# Nanobody design against an avidin family protein

The target is an avidin family protein from Pseudomonadota.

Target sequence: MARDRVLRRCVMNWIGTWRNQYGSTLSITDDKEGAIRGVFSTALQDSAFFGHDLPVSGVWFGDCINFAFGISNDRVTVICSFTGMLRDGKLQTVWHVVTSQAPRQGSRSSESGWAHAVQTNADTFERVAG

Starting nanobody, numbered sequentially: QVQLQQSGGGLVQAGGSLRLSCAASGRTSDILYTGWFRQAPGKEREFVGGISSLSDLTTYADSVRGRFTISRDDAKATVYLQMNSLKPEDTAVYYCATILASDLFKPGPEGRIWGQGTQVTVSS

Folding the sequences together gives this model.
């Protein structure tokens, strides 16, 4: 039991660079004690996230992982979270994002409802060789 | 939902200027990014430039940097592409496109809402 947990952690090294099917990268820099820390970024100039290195935080147990990031300015706040597992060498994730708009000129009645502020989909990440 | 209506374009001599407009209607508060793309005959659609609500950053392809400027008017929900020092190789159909919060991670044309396109023709 104790040996099996140690071997699983040694085999399940999350540190490294992972790339999803669209070219965005997740660079995991710390996976000690079941934590995840790293950076999510894109080189795609036509992305809303271009020009940002987004710190991520999360947890892992064995072949299961979660990581999340956020960004906020005076107009909008976004949180995105990924939950996934390794299958056949690929990190299969589902993600969800919530988006909140800052009120403008007492425009609370025009804010999107909860159902319109949440989106989910799936991403697959592969480890980048090197 | 969101709809985009483009205006501007036309025929102009090399060295001239044009301004394209991309007016959004519908739930425009969901727009996080608006980009400009162009497609010349026989070529793939290419990125021209864009503006993000998340970073206030404008971004330009190398081929247009210094000549094209993107701006927005939030009150009109409109994004503009000012094209200066136009060259014959700028001839293309120009499209605007938005990325909504629901499509944040989808690169390329499939994750966007597109305007109808407008022809820009630059003669020598």
């Amino acid at each position: 039991m104790a040996r099996d947990r140690v071997l699983r952690r040694c085999v399940m090294n999350w540190i490294g660079t992972w790339r999803n099917q669209y070219g965005s990268t997740l660079s995991i820099t710390d996976d000690k004690e079941g934590a995840i820390r790293g950076v999510f970024s894109t080189a795609l100039q036509d992305s809303a996230f271009f020009g940002h290195d987004l710190p991520v935080s999360g947890v892992w147990f064995g072949d299961c992982i979660n990581f999340a990031f956020g960004i906020s300015n005076d107009r909008v706040t976004v949180i995105c979270s990924f939950t996934g597992m390794l299958r056949d060498g690929k990190l299969q994730t589902v993600w969800h994002v919530v988006t909140s708009q800052a009120p403008r000129q007492g425009s609370r009645s025009s804010e999107s409802g909860w159902a319109h502020a949440v989106q989910t989909n799936a991403d697959t990440f592969e480890r980048v060789a090197g | 939902q969101v709809q985009l209506q483009q205006s501007g374009g036309g025929l102009v001599q090399a060295g001239g200027s044009l301004r394209l407009s991309c007016a959004a209607s519908g739930r425009t508060s969901d727009i996080l990014y608006t980009g400009w793309f162009r497609q010349a005959p026989g070529k793939e659609r290419e990125f021209v430039g864009g503006i993000s609500s998340l970073s206030d950053l404008t971004t330009y392809a190398d081929s247009v940097r210094g000549r094209f400027t993107i701006s927005r008017d939030d009150a009109k929900a409109t994004v503009y592409l000012q094209m200066n020092s136009l060259k014959p190789e700028d001839t293309a159909v120009y499209y605007c496109a938005t990325i909504l919060a629901s499509d944040l991670f989808k690169p390329g044309p499939e994750g966007r809402i597109w305007g109808q396109g407008t022809q820009v023709t630059v003669s020598s």

All structures and binding effects here are model predictions, and experiments might show otherwise.

## Step 1: Y33->I/S52->I/F105->H

Computed binding goes down with these three mutations, and no reliable pose emerges. In the starting binder, Y33 and S52 hydrogen-bond to the backbone of target Q45 and A48, respectively, which isoleucine side chains cannot do. Binder F105 sits among target aromatics, including F49, F82 and W95. Any of the changes could be responsible.

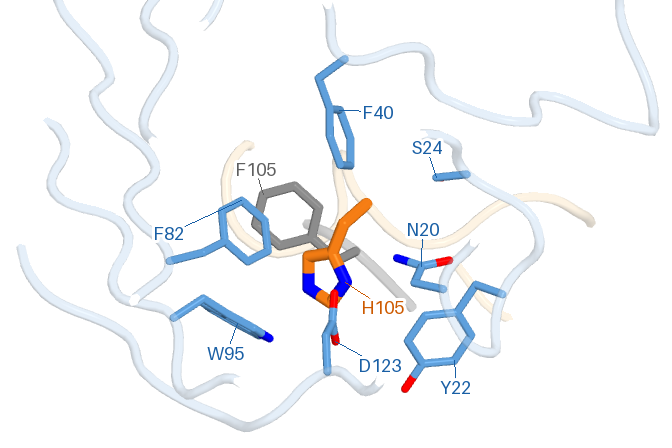
F105->H near target Y22, F40, F82 and W95, with the old side chain gray, the new one orange and target residues blue. Only one of the repeated predictions is pictured each time, with dashes for its possible hydrogen bonds; the text counts only contacts that most of the models share.

## Step 2: L32->K/I99->S

This pair lowers computed binding and leaves the pose uncertain. Binder L32 only grazes target A48, V76 and Q101, as binder I99 does target D46 and A48. Such light contacts explain little, though both mutations remove hydrophobic side chains that may support the binder's loops.

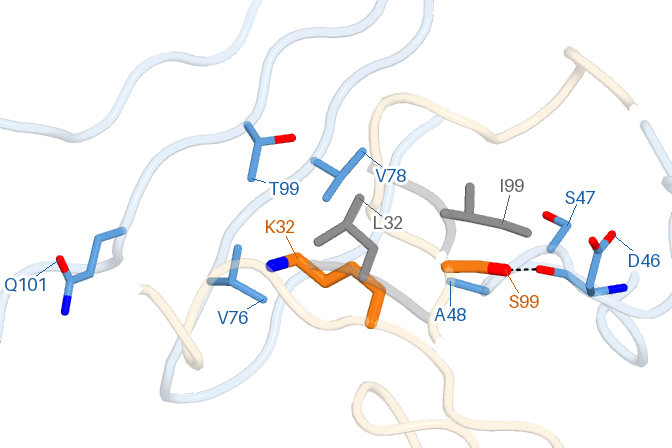
L32->K/I99->S with target D46, A48, V76 and Q101.

## Step 3: Y33->W/S53->F/S55->L

Computed binding goes up, and all three mutations enter the running best. Binder W33 rests against target D46 and A48, giving up tyrosine's hydrogen bond. In CDR2, F53 keeps the backbone bond to target N73 but loses the one to R75. Binder L55 reaches beyond target H52 to F49 and I71. Added hydrophobic contact plausibly outweighs the lost bonds, though no mutation is tested alone.

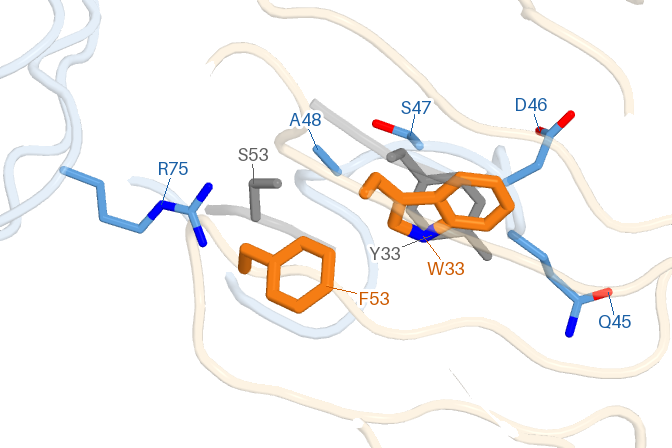
Y33->W/S53->F with target Q45, D46, A48 and R75.

## Step 4: D30->F/I31->R/L54->S

Here computed binding drops sharply, with no dependable pose. Binder D30 and I31 have little target contact, whereas binder L54 lies against target A48, F49 and I71. Losing that hydrophobic side chain is a likely cost, but the CDR1 mutations may contribute.

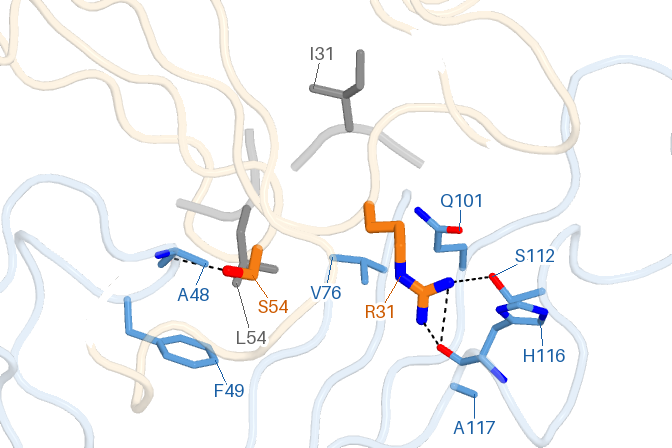
L54->S/I31->R with target A48, F49, V76 and Q101.

## Step 5: L57->F

Phenylalanine takes computed binding down. Binder L57 sits snugly against target G51, while F57 merely brushes G51 and H52. The rigid ring seems to fit this loop surface less well.

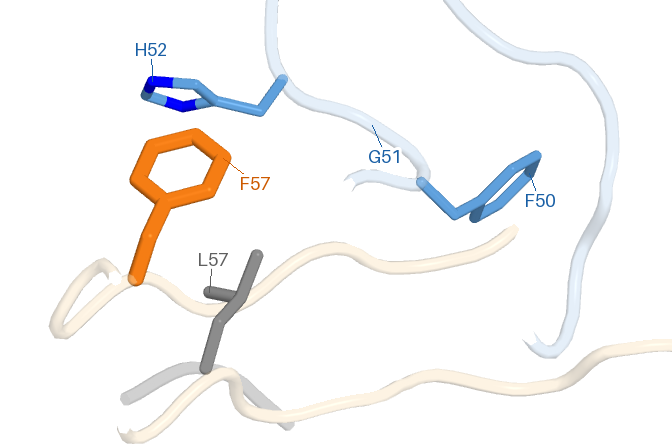
L57->F with target F50, G51 and H52.

## Step 6: W33->K

Computed binding falls with lysine, and the binder's placement becomes doubtful. Binder W33 covers target D46 and A48. Although lysine could pair with the aspartate, its charge apparently cannot replace a broad aromatic face.

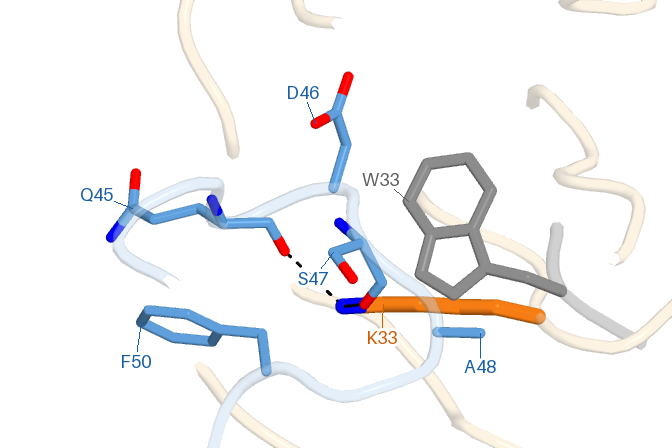
W33->K with target D46, S47 and A48.

## Step 7: L32->R/L54->Y

The result is a large fall in computed binding, without a trustworthy pose. Binder L32 now contacts target V76, and binder L54 lies against target A48, F49 and I71. A charge beside valine or a bulky ring in leucine's place could each disturb the fit.

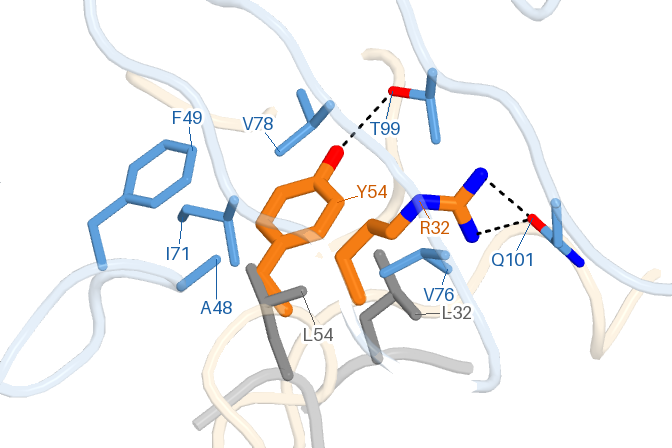
L54->Y/L32->R with target A48, F49, I71 and V76.

## Step 8: T59->S/R112->K

With these conservative mutations computed binding rises, and both join the running best. Binder S59 still touches target F50. Binder K112 keeps the salt bridge to target D46 but lacks arginine's bond to its backbone in this pose. The contacts do not explain the gain.

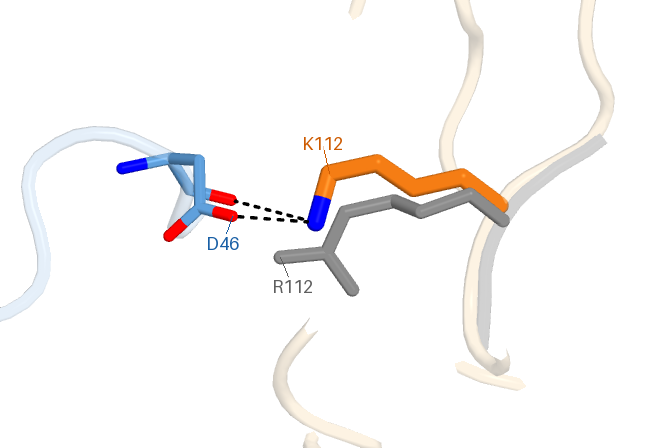
R112->K with target D46.

## Step 9: L55->W/F105->P

Computed binding goes down. Binder W55 keeps leucine's contacts and adds target L54. Binder P105 touches only target W95, losing F49, F69, C80, V97 and a backbone hydrogen bond to Q119. Binder S102 also loses its bond to target Q119. Proline, rigid and without an amide hydrogen, may disrupt this backbone pairing, though the tryptophan could share the blame.

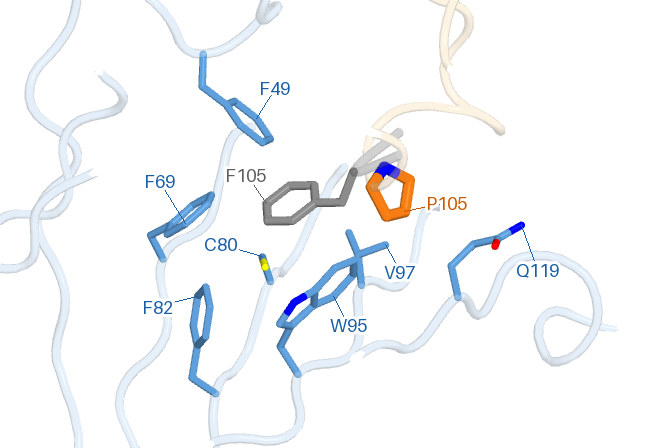
F105->P with target F49, W95, V97 and Q119.

## Step 10: F105->G

This single mutation sends computed binding up sharply and is kept in the running best. Binder G105 gives up the ring's contacts with target F49, F69, C80, W95 and V97. Its backbone now bonds to target N121 as well as Q119, and binder L104 gains contact with target V97. Glycine probably lets CDR3 settle along the target strand, which seems worth more than filling the hydrophobic pocket.

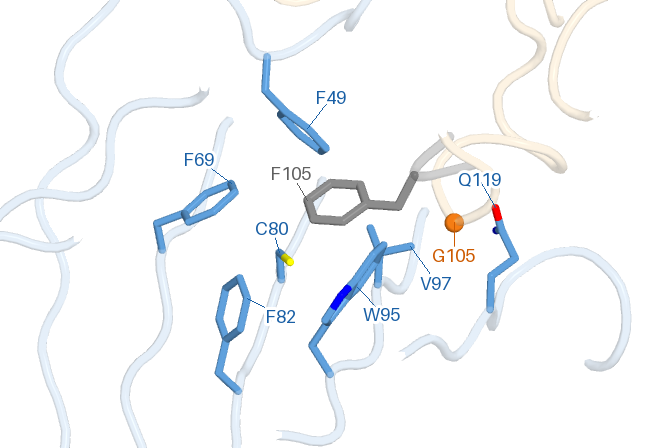
F105->G with target F49, W95, V97 and Q119.

## Step 11: F53->Y/K112->Y

The two tyrosines bring computed binding far down and leave the pose unresolved. Binder F53 lies against target R75, and binder K112 forms a salt bridge with target D46. Removing that charge pair looks costlier than adding a hydroxyl at 53, but the effects are not separated.

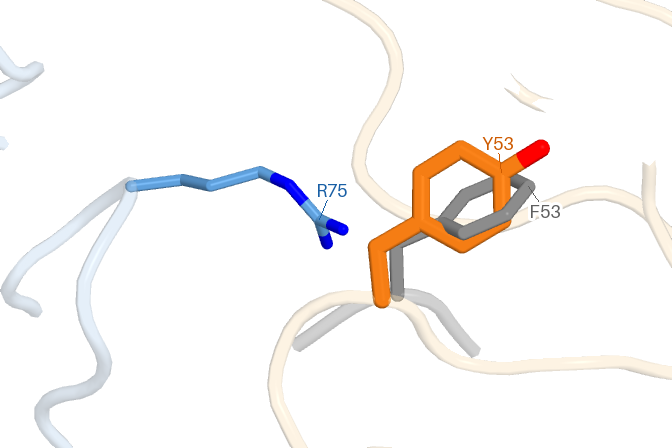
F53->Y with target R75.

## Step 12: F53->E/L57->I/L104->F

A steep decline in computed binding follows. Binder E53 gains a salt bridge to target R75, but I57 only skims target G51 and H52. Binder F104 loses target V78 and the backbone bond to Q119. Binder G105's bond to target N121 also disappears, as do framework contacts with target D46. The new charge pair apparently cannot offset these losses.

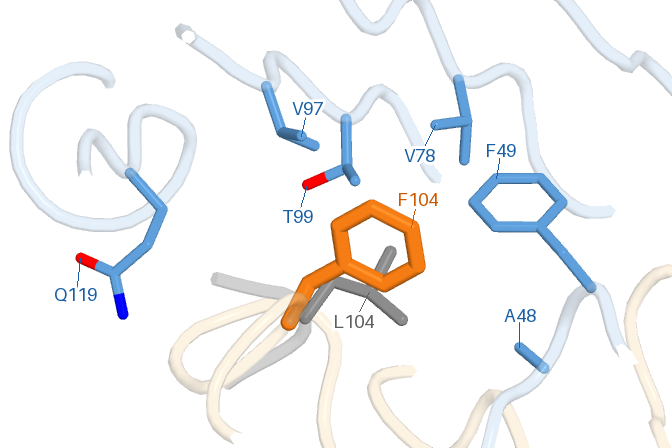
L104->F with target F49, V78, V97 and Q119.

## Step 13: A101->S

Computed binding holds about level, and the running best keeps alanine. Binder S101 still touches target T99 but lacks the backbone bond to Q119, suggesting that this one bond is dispensable.

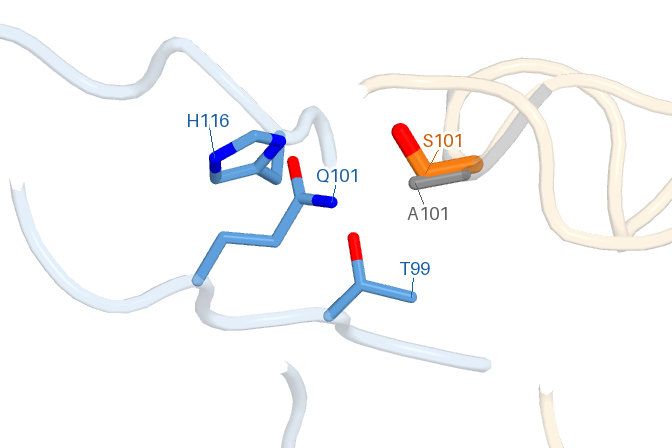
A101->S with target T99, Q101 and H116.

## Step 14: L54->W/G105->W

Computed binding goes down by a wide margin. Binder W54 loses target A48, F49 and V78, while CDR2 loses its hydrogen bonds to target A48 and N73. Binder W105 refills the hydrophobic pocket but forfeits the bonds to target Q119 and N121. Bulk seems to displace backbone pairing in both loops.

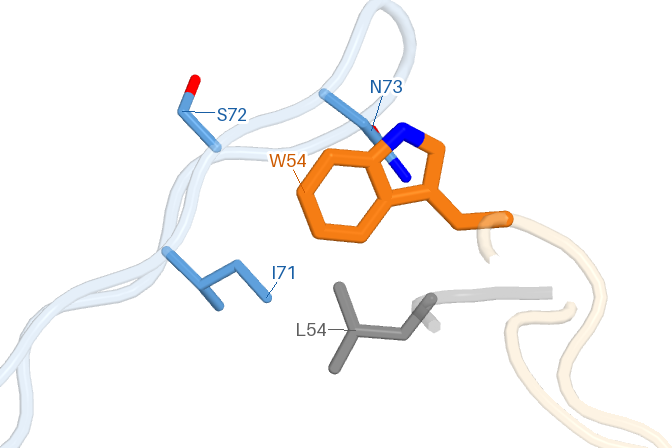
L54->W with target I71, S72 and N73, the old binder laid onto the new pose.

## Step 15: D30->G/P107->L

Little changes in computed binding, so neither mutation is kept. Binder G30 loses the hydrogen bond to target Q101, while binder L107 touches target L44 as well as Y22. The effects may be small or may cancel.

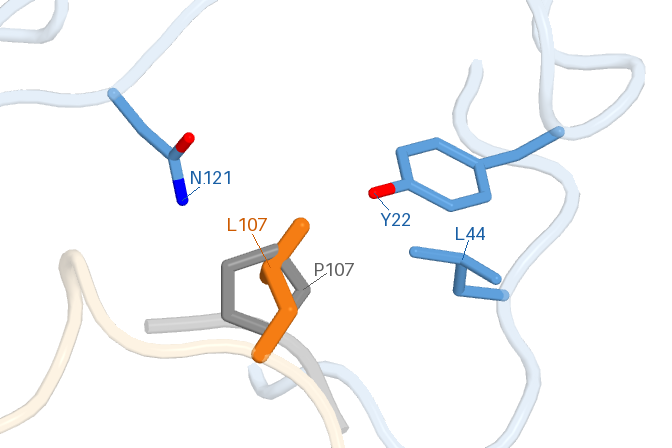
P107->L with target Y22, L44 and N121.

## The final design and what the target favors

The best design comes from step 10 and carries Y33->W/S53->F/S55->L/T59->S/F105->G/R112->K. Its computed binding is far above the start, with a confidently predicted interface.

Final sequence: QVQLQQSGGGLVQAGGSLRLSCAASGRTSDILWTGWFRQAPGKEREFVGGISFLLDLTSYADSVRGRFTISRDDAKATVYLQMNSLKPEDTAVYYCATILASDLGKPGPEGKIWGQGTQVTVSS

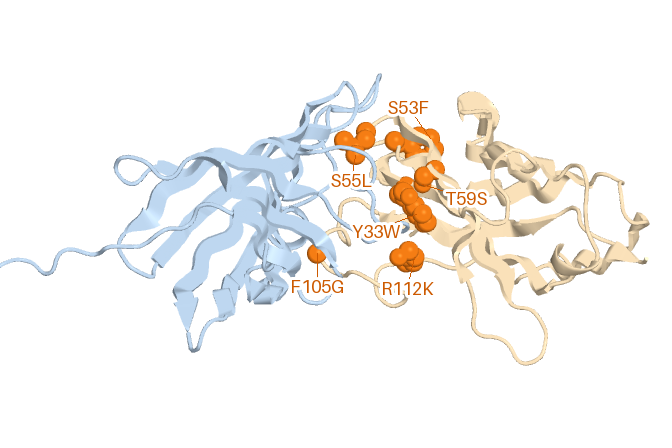
The final complex, with the target pale blue, the binder pale orange and side chains that differ from the start as orange spheres.

The predictions favor a CDR3 backbone that hydrogen-bonds to target Q119 and N121. Glycine at binder 105 is the clearest gain, with L104 beside it contacting target F49, V78 and V97.

In CDR2, they favor leucines at 54 and 55 against target F49 and I71, leucine at 57 against target G51 and H52, and backbone bonds to target N73. Around target D46, the favored binder residues are an aromatic at 33 and a positive charge at 112.

The predictions argue against lysine at binder 33, phenylalanine at 57 and a large ring at 105. Replacing binder L32 or L54 also fares poorly, though only combined mutations test this. Throughout, be wary of extra side-chain contact that costs the backbone pairing.